Minibinder variants against a PqqD family protein

The target is a PqqD family protein from Gammaproteobacteria.

Target sequence: MDKTQYFYRTAIFTRKDNQVSLVDIEKPDDTTPMEDWMAIVVSLADGRHTVNELIAYMGSQYRSAPQELEDTLHSVLERLQEGKIVQLSEQAVELPYYLAEPIESLDIEKAKKLIKEDGYIHH

Starting binder sequence: NNMTPDEKKIKRELLRLHRESKRAKRESGGEDSSELWELMFQQMKVVAGEPEGLRILLEIERQ

All structures and binding changes here are computed predictions, not measurements.

1. Variant L54->F on the binder; predicted affinity falls sharply relative to the starting design, which remains the current lead. L54, in the binder's third helix, rests against the target's M38, R79 and L80. With phenylalanine there, the binder cannot be placed reliably on the target, so there are no new contacts to compare. Both side chains are hydrophobic, which suggests that the larger, flat ring is a poor match in shape.

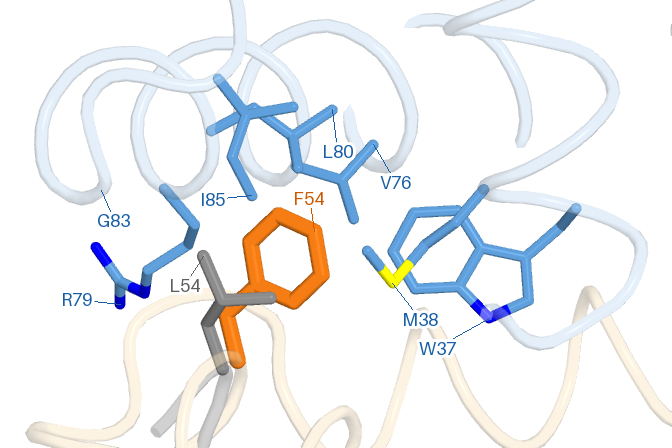
Binder replacement L54->F near target M38, R79 and L80, with the old side chain in gray, the new one in orange and target residues in blue. Each close-up shows one of several predicted models, with close polar atoms joined by dashes; the text counts only contacts that most of the models share.

2. It seems that K25->R, when placed in the current lead, is strongly unfavorable to predicted binding. K25, in the binder's first helix, forms a salt bridge with target D36. Arginine keeps the positive charge, yet the variant yields no dependable complex. Its longer reach and broader tip may fit less well, but the contacts do not explain so large a loss. Lysine stays.

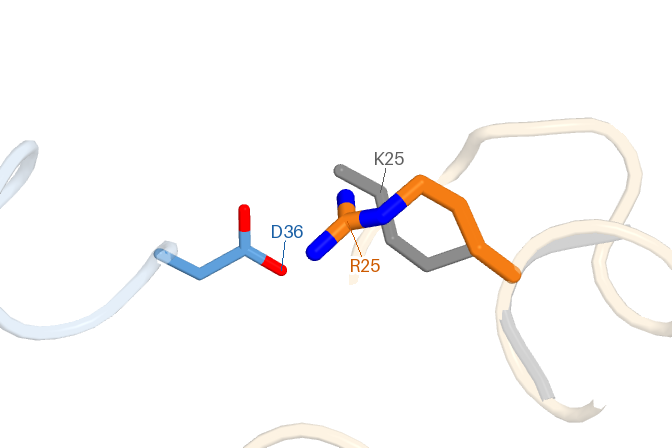
Binder replacement K25->R beside target D36.

3. With F41->T, the binder is now predicted to bind the target more readily. F41, in the binder's second helix, lies across the target's Y62, P66, E68, L69 and T72. Threonine trades that broad contact for a hydrogen bond to Y62. Elsewhere, binder Q43 gains a hydrogen bond to target W37 and binder K45 settles against target E68, while binder W37 loses its backbone hydrogen bond to target Y62 and binder L54 leaves target R79. The new polar contacts may outweigh the lost packing. This variant becomes the current lead.

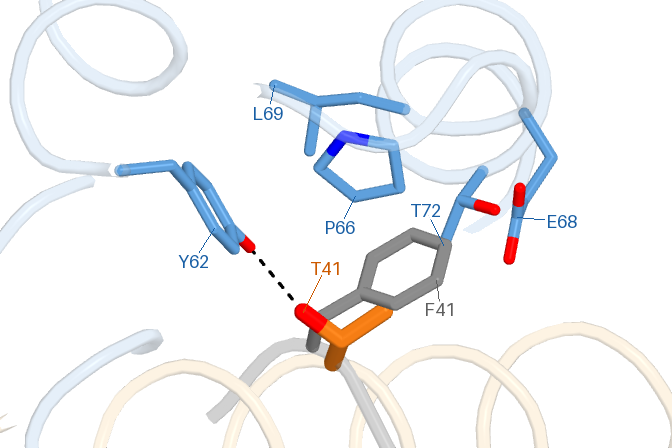
Binder replacement F41->T with target Y62, P66, E68, L69 and T72.

4. Variant M40->Y on the binder; computed affinity drops far below that of the current lead. Methionine at this second-helix position lies against the target's D36 and W37. Tyrosine reaches the same residues, but the binder shifts, and its M44, V47 and L57 lose contact with target M58, W37 and E35, respectively. The rigid ring probably makes room for itself at the expense of the surrounding interface. M40 is kept.

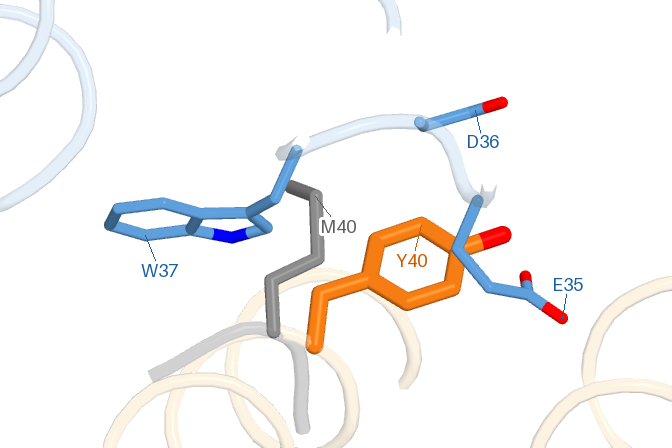
Binder replacement M40->Y with target E35, D36 and W37.

5. It seems that A48->E/G49->L, when placed in the current lead, is very unfavorable to modelled binding. At the end of the binder's second helix, A48 sits against target S75 and makes a backbone hydrogen bond to target R79, which binder G49 only grazes. The variant has no trustworthy bound arrangement and is set aside. Larger side chains may crowd this close approach, though the two replacements cannot be judged separately.

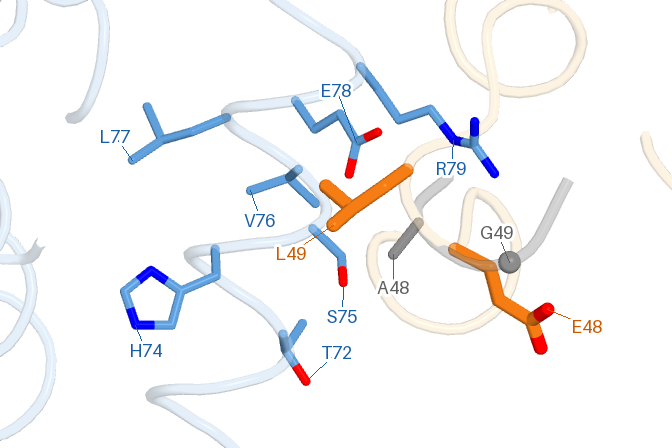
Binder replacements A48->E/G49->L near target S75, V76, E78 and R79.

6. With L58->V, the binder is expected to bind the target much less readily than the current lead does. L58, in the third helix, contacts the target's T32 and M38. Valine keeps no consistent contact with the target, and the binder moves. Shorter by a carbon and branched close to the backbone, it likely cannot span the gap that leucine fills. L58 stays.

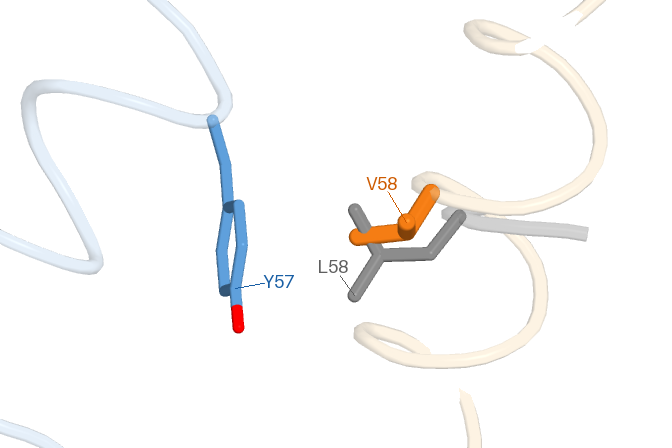
Binder replacement L58->V, shown with target Y57.

7. Variant L57->N on the binder; predicted affinity decreases greatly relative to the current lead. Binder L57, also in the third helix, leans on target E35, and with asparagine the binder's position becomes uncertain. An amide could in principle hydrogen-bond to glutamate, but leucine's nonpolar bulk and its stronger preference for helices may matter more here. The replacement is dropped.

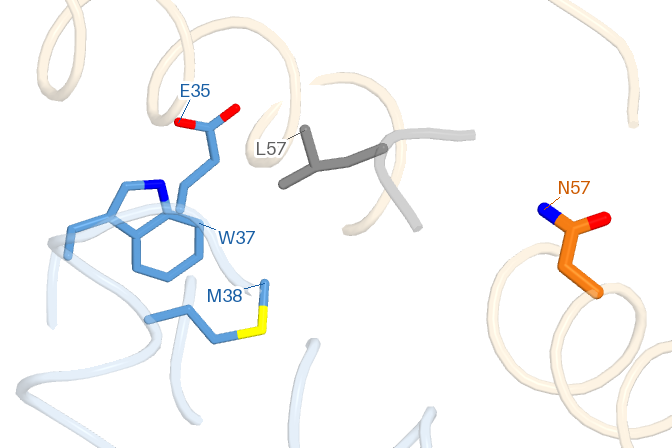
Binder replacement L57->N near target E35, W37 and M38.

8. It seems that R62->K, when placed in the current lead, is inconsequential for predicted binding. Near the end of the binder's third helix, R62 forms a salt bridge with target D30 and both touches and hydrogen-bonds to target T32. Lysine keeps only the salt bridge, which suggests that the extra contacts with T32 add little. The current lead retains arginine.

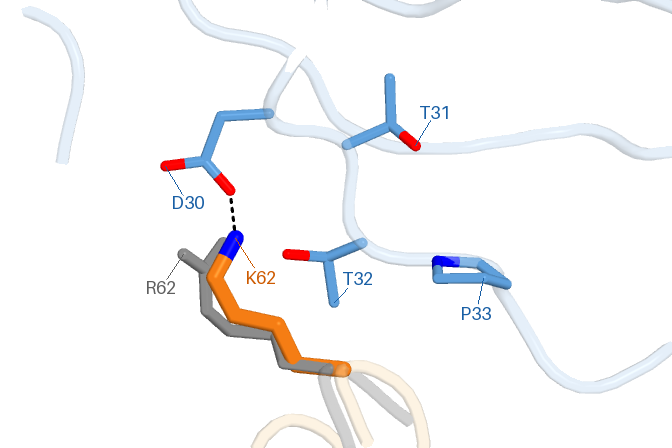
Binder replacement R62->K with target D30, T31, T32 and P33.

9. With E61->N, the binder is now predicted to bind the target more readily. E61, in the third helix, lies against the target's P33 and E35, bringing two negative charges close together. Asparagine stays against both residues and donates a hydrogen bond to E35. The likely benefit is that a repulsion gives way to a compatible polar contact. This variant becomes the current lead, carrying F41->T/E61->N.

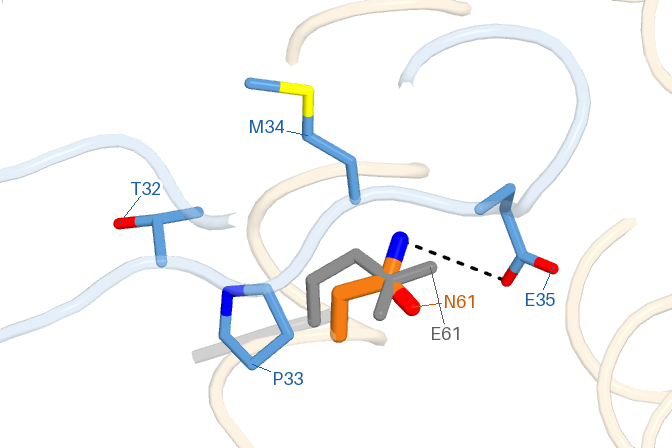
Binder replacement E61->N with target T32, P33, M34 and E35.

10. Variant H18->Y on the binder; modelled affinity is far lower than in the current lead. H18 reaches from the binder's first helix to hydrogen-bond with target E35. The tyrosine variant gives no reliable picture of the complex. Tyrosine can also donate a hydrogen bond, but its hydroxyl sits farther from the backbone and may overshoot the carboxylate. H18 is kept.

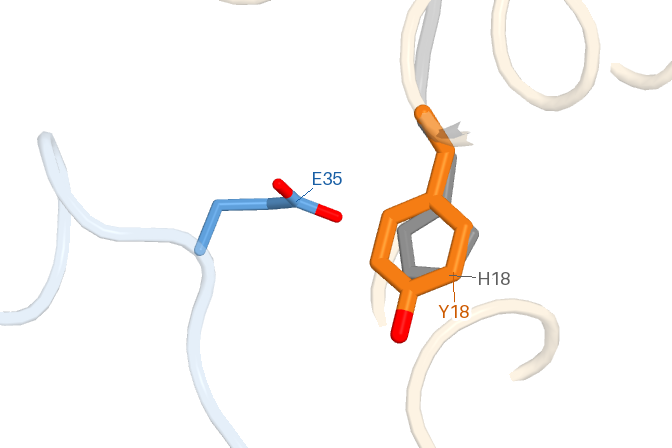
Binder replacement H18->Y beside target E35.

11. It seems that D32->I/T41->F, when placed in the current lead, is favorable to predicted binding. D32, in a binder loop, holds a negative charge near target D36; isoleucine removes it and lightly brushes target D36 and I40. At binder position 41, the returning phenylalanine gives up threonine's hydrogen bond and again covers the target's Y62, P66, E68, L69 and T72. Binder W37 regains its backbone hydrogen bond to target Y62, binder M44 reaches target L73, and binder N61 hydrogen-bonds to the backbone of target P33. Binder K45 loses its packing and salt bridge with target E68. Relief of charge repulsion is a plausible contributor, since threonine is preferred to phenylalanine in variant 3, but neither replacement is tested alone in this background. Both are carried forward, so the current lead now differs from the start by D32->I/E61->N.

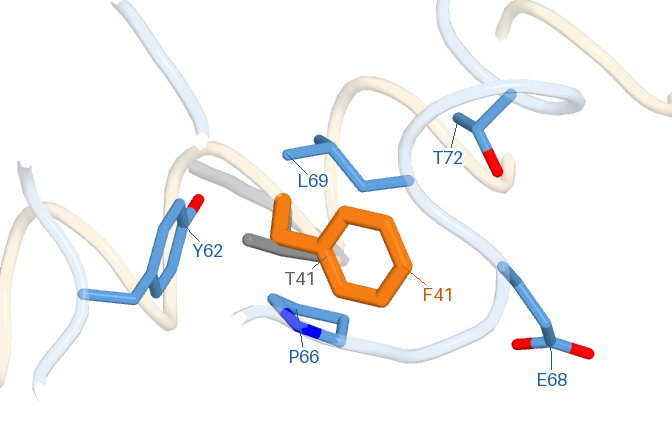
Binder replacement T41->F with target Y62, P66, E68, L69 and T72.

12. With M44->V/R62->K, the binder is expected to bind the target far less readily. M44, in the binder's second helix, extends into a hydrophobic cluster of target W37, M58, L73 and V76, while binder R62 engages target D30 and T32. No convincing complex emerges, and the current lead stands. Because R62->K alone makes little difference in variant 8, suspicion falls on valine, which is probably too short to fill the cluster.

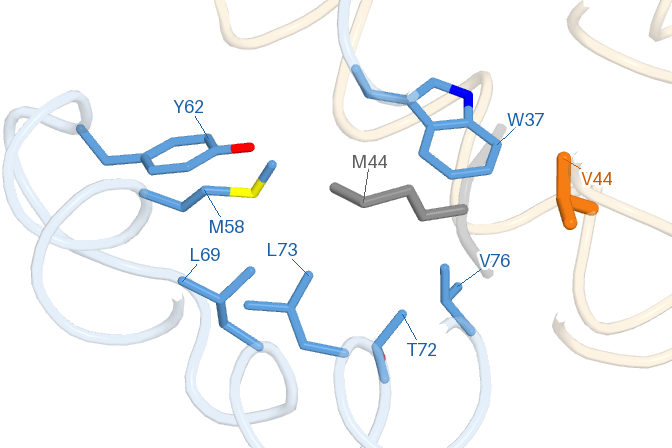
Binder replacement M44->V among target W37, M58, L73 and V76.

13. Variant V47->E on the binder; predicted affinity decreases steeply relative to the current lead. V47, in the second helix, nestles against the target's W37 and R79 and makes a backbone hydrogen bond to R79. Glutamate might seem a natural partner for that arginine, but it leaves the binder without a well-defined placement. Burying a charge beside the tryptophan ring may cost more than a salt bridge could repay. V47 stays.

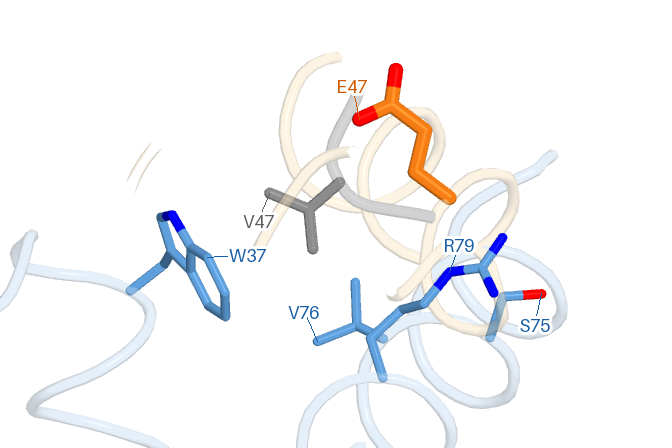
Binder replacement V47->E near target W37, S75, V76 and R79.

14. It seems that F41->R, when placed in the current lead, makes little difference to computed binding. Arginine still lies along target Y62 and P66, gives up target L69 and T72, and forms a salt bridge with target E68. Binder K45 also pairs with E68 again and binder H18 rests against target E35, while binder L54 loses target M38 and binder N61 loses its hydrogen bond to target P33. Charge pairing appears to make up for the reduced packing. The current lead keeps F41.

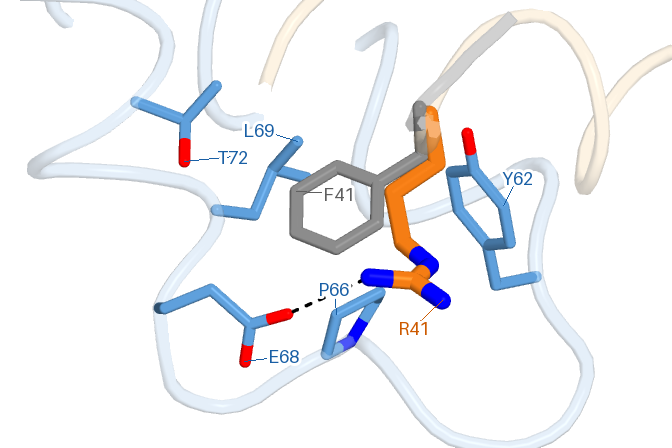
Binder replacement F41->R with target Y62, P66, E68, L69 and T72.

15. With E50->H/N61->S, the binder is predicted to bind the target about as before. Position 50, in the loop between the binder's second and third helices, only skims target R79 as either glutamate or histidine. Serine at binder position 61 still touches target P33, but loses the hydrogen bond to its backbone and the contact with target E35. Binder K45 regains its salt bridge with target E68. Unless the changes offset each other, avoiding a negative charge at 61 may matter more than asparagine's particular contacts. Neither replacement is kept.

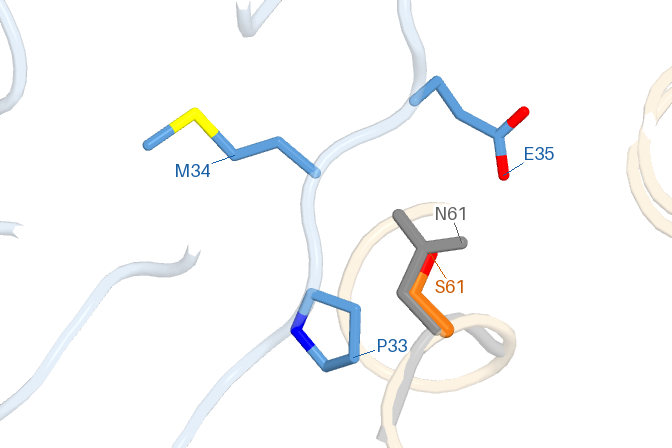
Binder replacement N61->S with target P33, M34 and E35.

16. Variant Q43->R/L54->V on the binder; modelled affinity falls far short of the current lead's. Q43, in the second helix, touches and hydrogen-bonds to both E35 and W37 of the target. Arginine forms salt bridges with target E35 and D36 but abandons the tryptophan. Valine at binder position 54 keeps target L80 and exchanges target M38 for R79. The effects spread: binder H18 loses its hydrogen bond to target E35, binder K25 no longer rests on target D36, and the backbone hydrogen bond to target R79 passes from binder V47 to E50. New contacts from binder K45 to target E68 and from binder L58 to target L22 do not compensate. Either replacement could be responsible, and both are dropped.

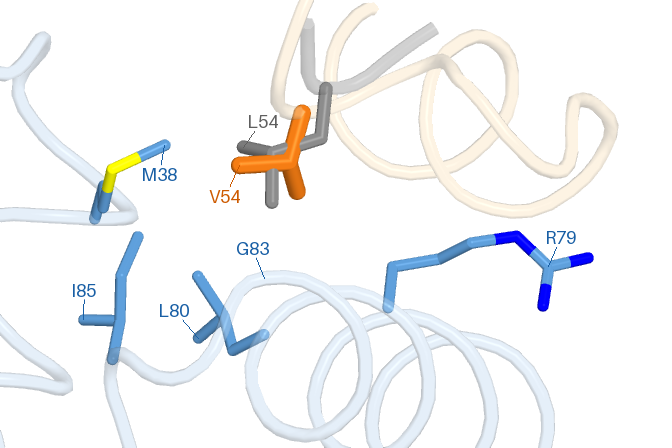
Binder replacement L54->V near target M38, R79, L80 and I85.

17. It seems that E50->N, when placed in the current lead, is inconsequential for predicted binding. Like glutamate, asparagine in this binder loop makes only glancing contact with target R79. Binder N61 meanwhile switches its hydrogen bond from the backbone of target P33 to target E35. Together with variant 15, this suggests that the side chain at 50 contributes little, despite the positive charge nearby. E50 stays.

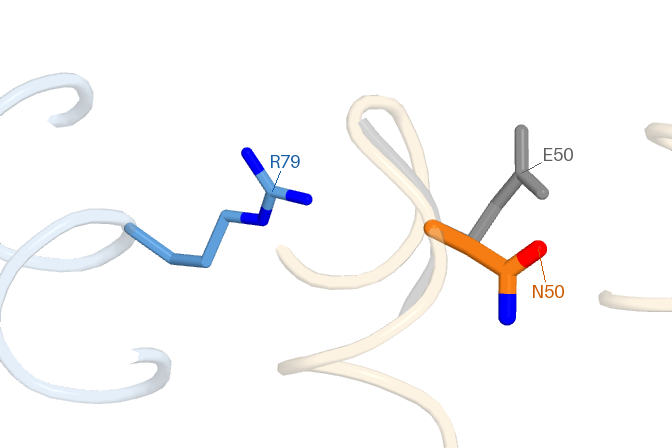
Binder replacement E50->N beside target R79.

18. With R62->K alone, now in the D32->I/E61->N background, the binder is expected to bind the target much as before. This time lysine keeps both the salt bridge with target D30 and the hydrogen bond to target T32, losing only the packing against T32. Binder E38 also comes to rest on target Y62. As in variant 8, either positive side chain appears to serve, and the current lead is unchanged.

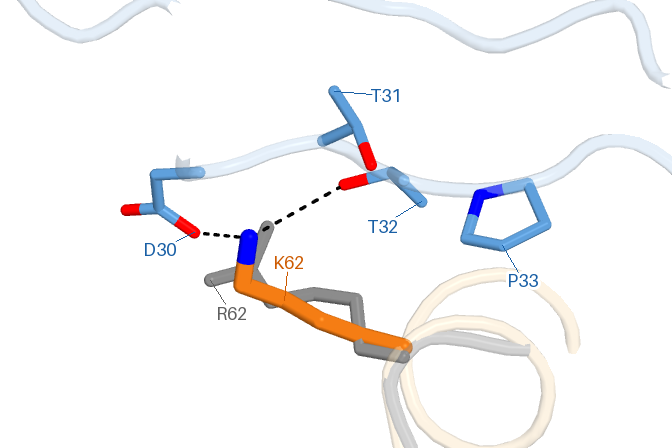
Binder replacement R62->K near target D30 and T32.

19. Variant W37->Y/N61->Y on the binder; predicted affinity decreases relative to the current lead. The binder's W37, in the second helix, covers target I40, M58, Q61 and Y62. Tyrosine keeps Q61 and Y62, including the backbone hydrogen bond to Y62, and adds a hydrogen bond to Q61, but no longer reaches I40 or M58. Tyrosine at binder position 61 spreads over target P33, E35 and M38 and bonds to the backbone of E35 instead of P33. Binder M40 and L54 pick up target I40 and R79, respectively, while binder M44 loses target M58. Poorer coverage of M58 is a possible cause, though the pair does not isolate it. Neither replacement is kept.

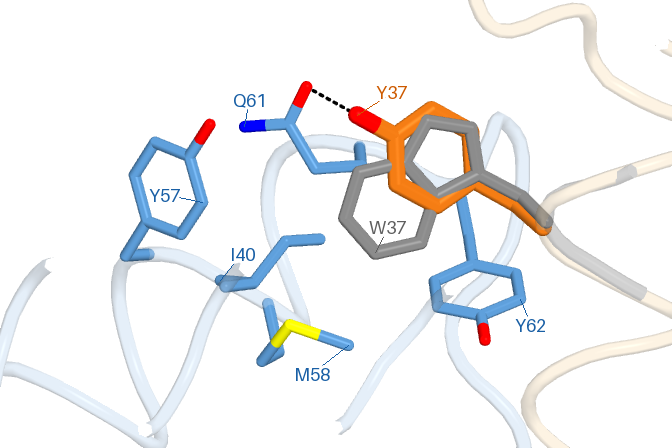
Binder replacement W37->Y with target I40, M58, Q61 and Y62.

The best design overall is variant 11, which carries D32->I/E61->N and has its original phenylalanine at position 41. Its predicted binding is far better than that of the start, and its interface is modelled with confidence.

Final binder sequence: NNMTPDEKKIKRELLRLHRESKRAKRESGGEISSELWELMFQQMKVVAGEPEGLRILLEINRQ

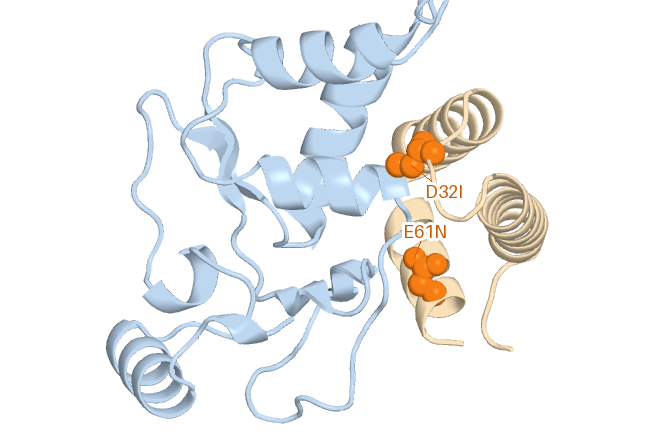
The whole final complex, with the target in pale blue, the binder in pale orange and the side chains from D32->I/E61->N as orange spheres.

The predictions favor a binder with closely fitted hydrophobic side chains along its second and third helices. Binder W37 and M44 cover the patch around target M58, binder M40 and V47 flank target W37, and binder L54, L57 and L58 line the surface around target E35, M38 and L80. Size and shape appear to count as much as hydrophobicity. Tyrosine at binder position 40, phenylalanine at 54, valine at 58, glutamate at 47 and asparagine at 57 are each strongly disfavored. Paired replacements also caution, less conclusively, against shrinking binder W37 or M44 and against enlarging binder A48 and G49.

Around this core, the predictions favor specific polar partners for the target's acidic residues: binder H18 and Q43 for target E35, binder K25 for target D36, and arginine or lysine at binder position 62 for target D30. Similar chemistry is not always enough, as tyrosine at 18 and arginine at 25 show. Negative charge facing target E35 and D36 is best avoided, with a small neutral side chain favored at binder position 61 and, less certainly, an uncharged one at 32. There is more freedom at binder position 50, which hardly engages the target, and at 41, where phenylalanine, threonine and arginine each find a different way to meet the surface around target Y62.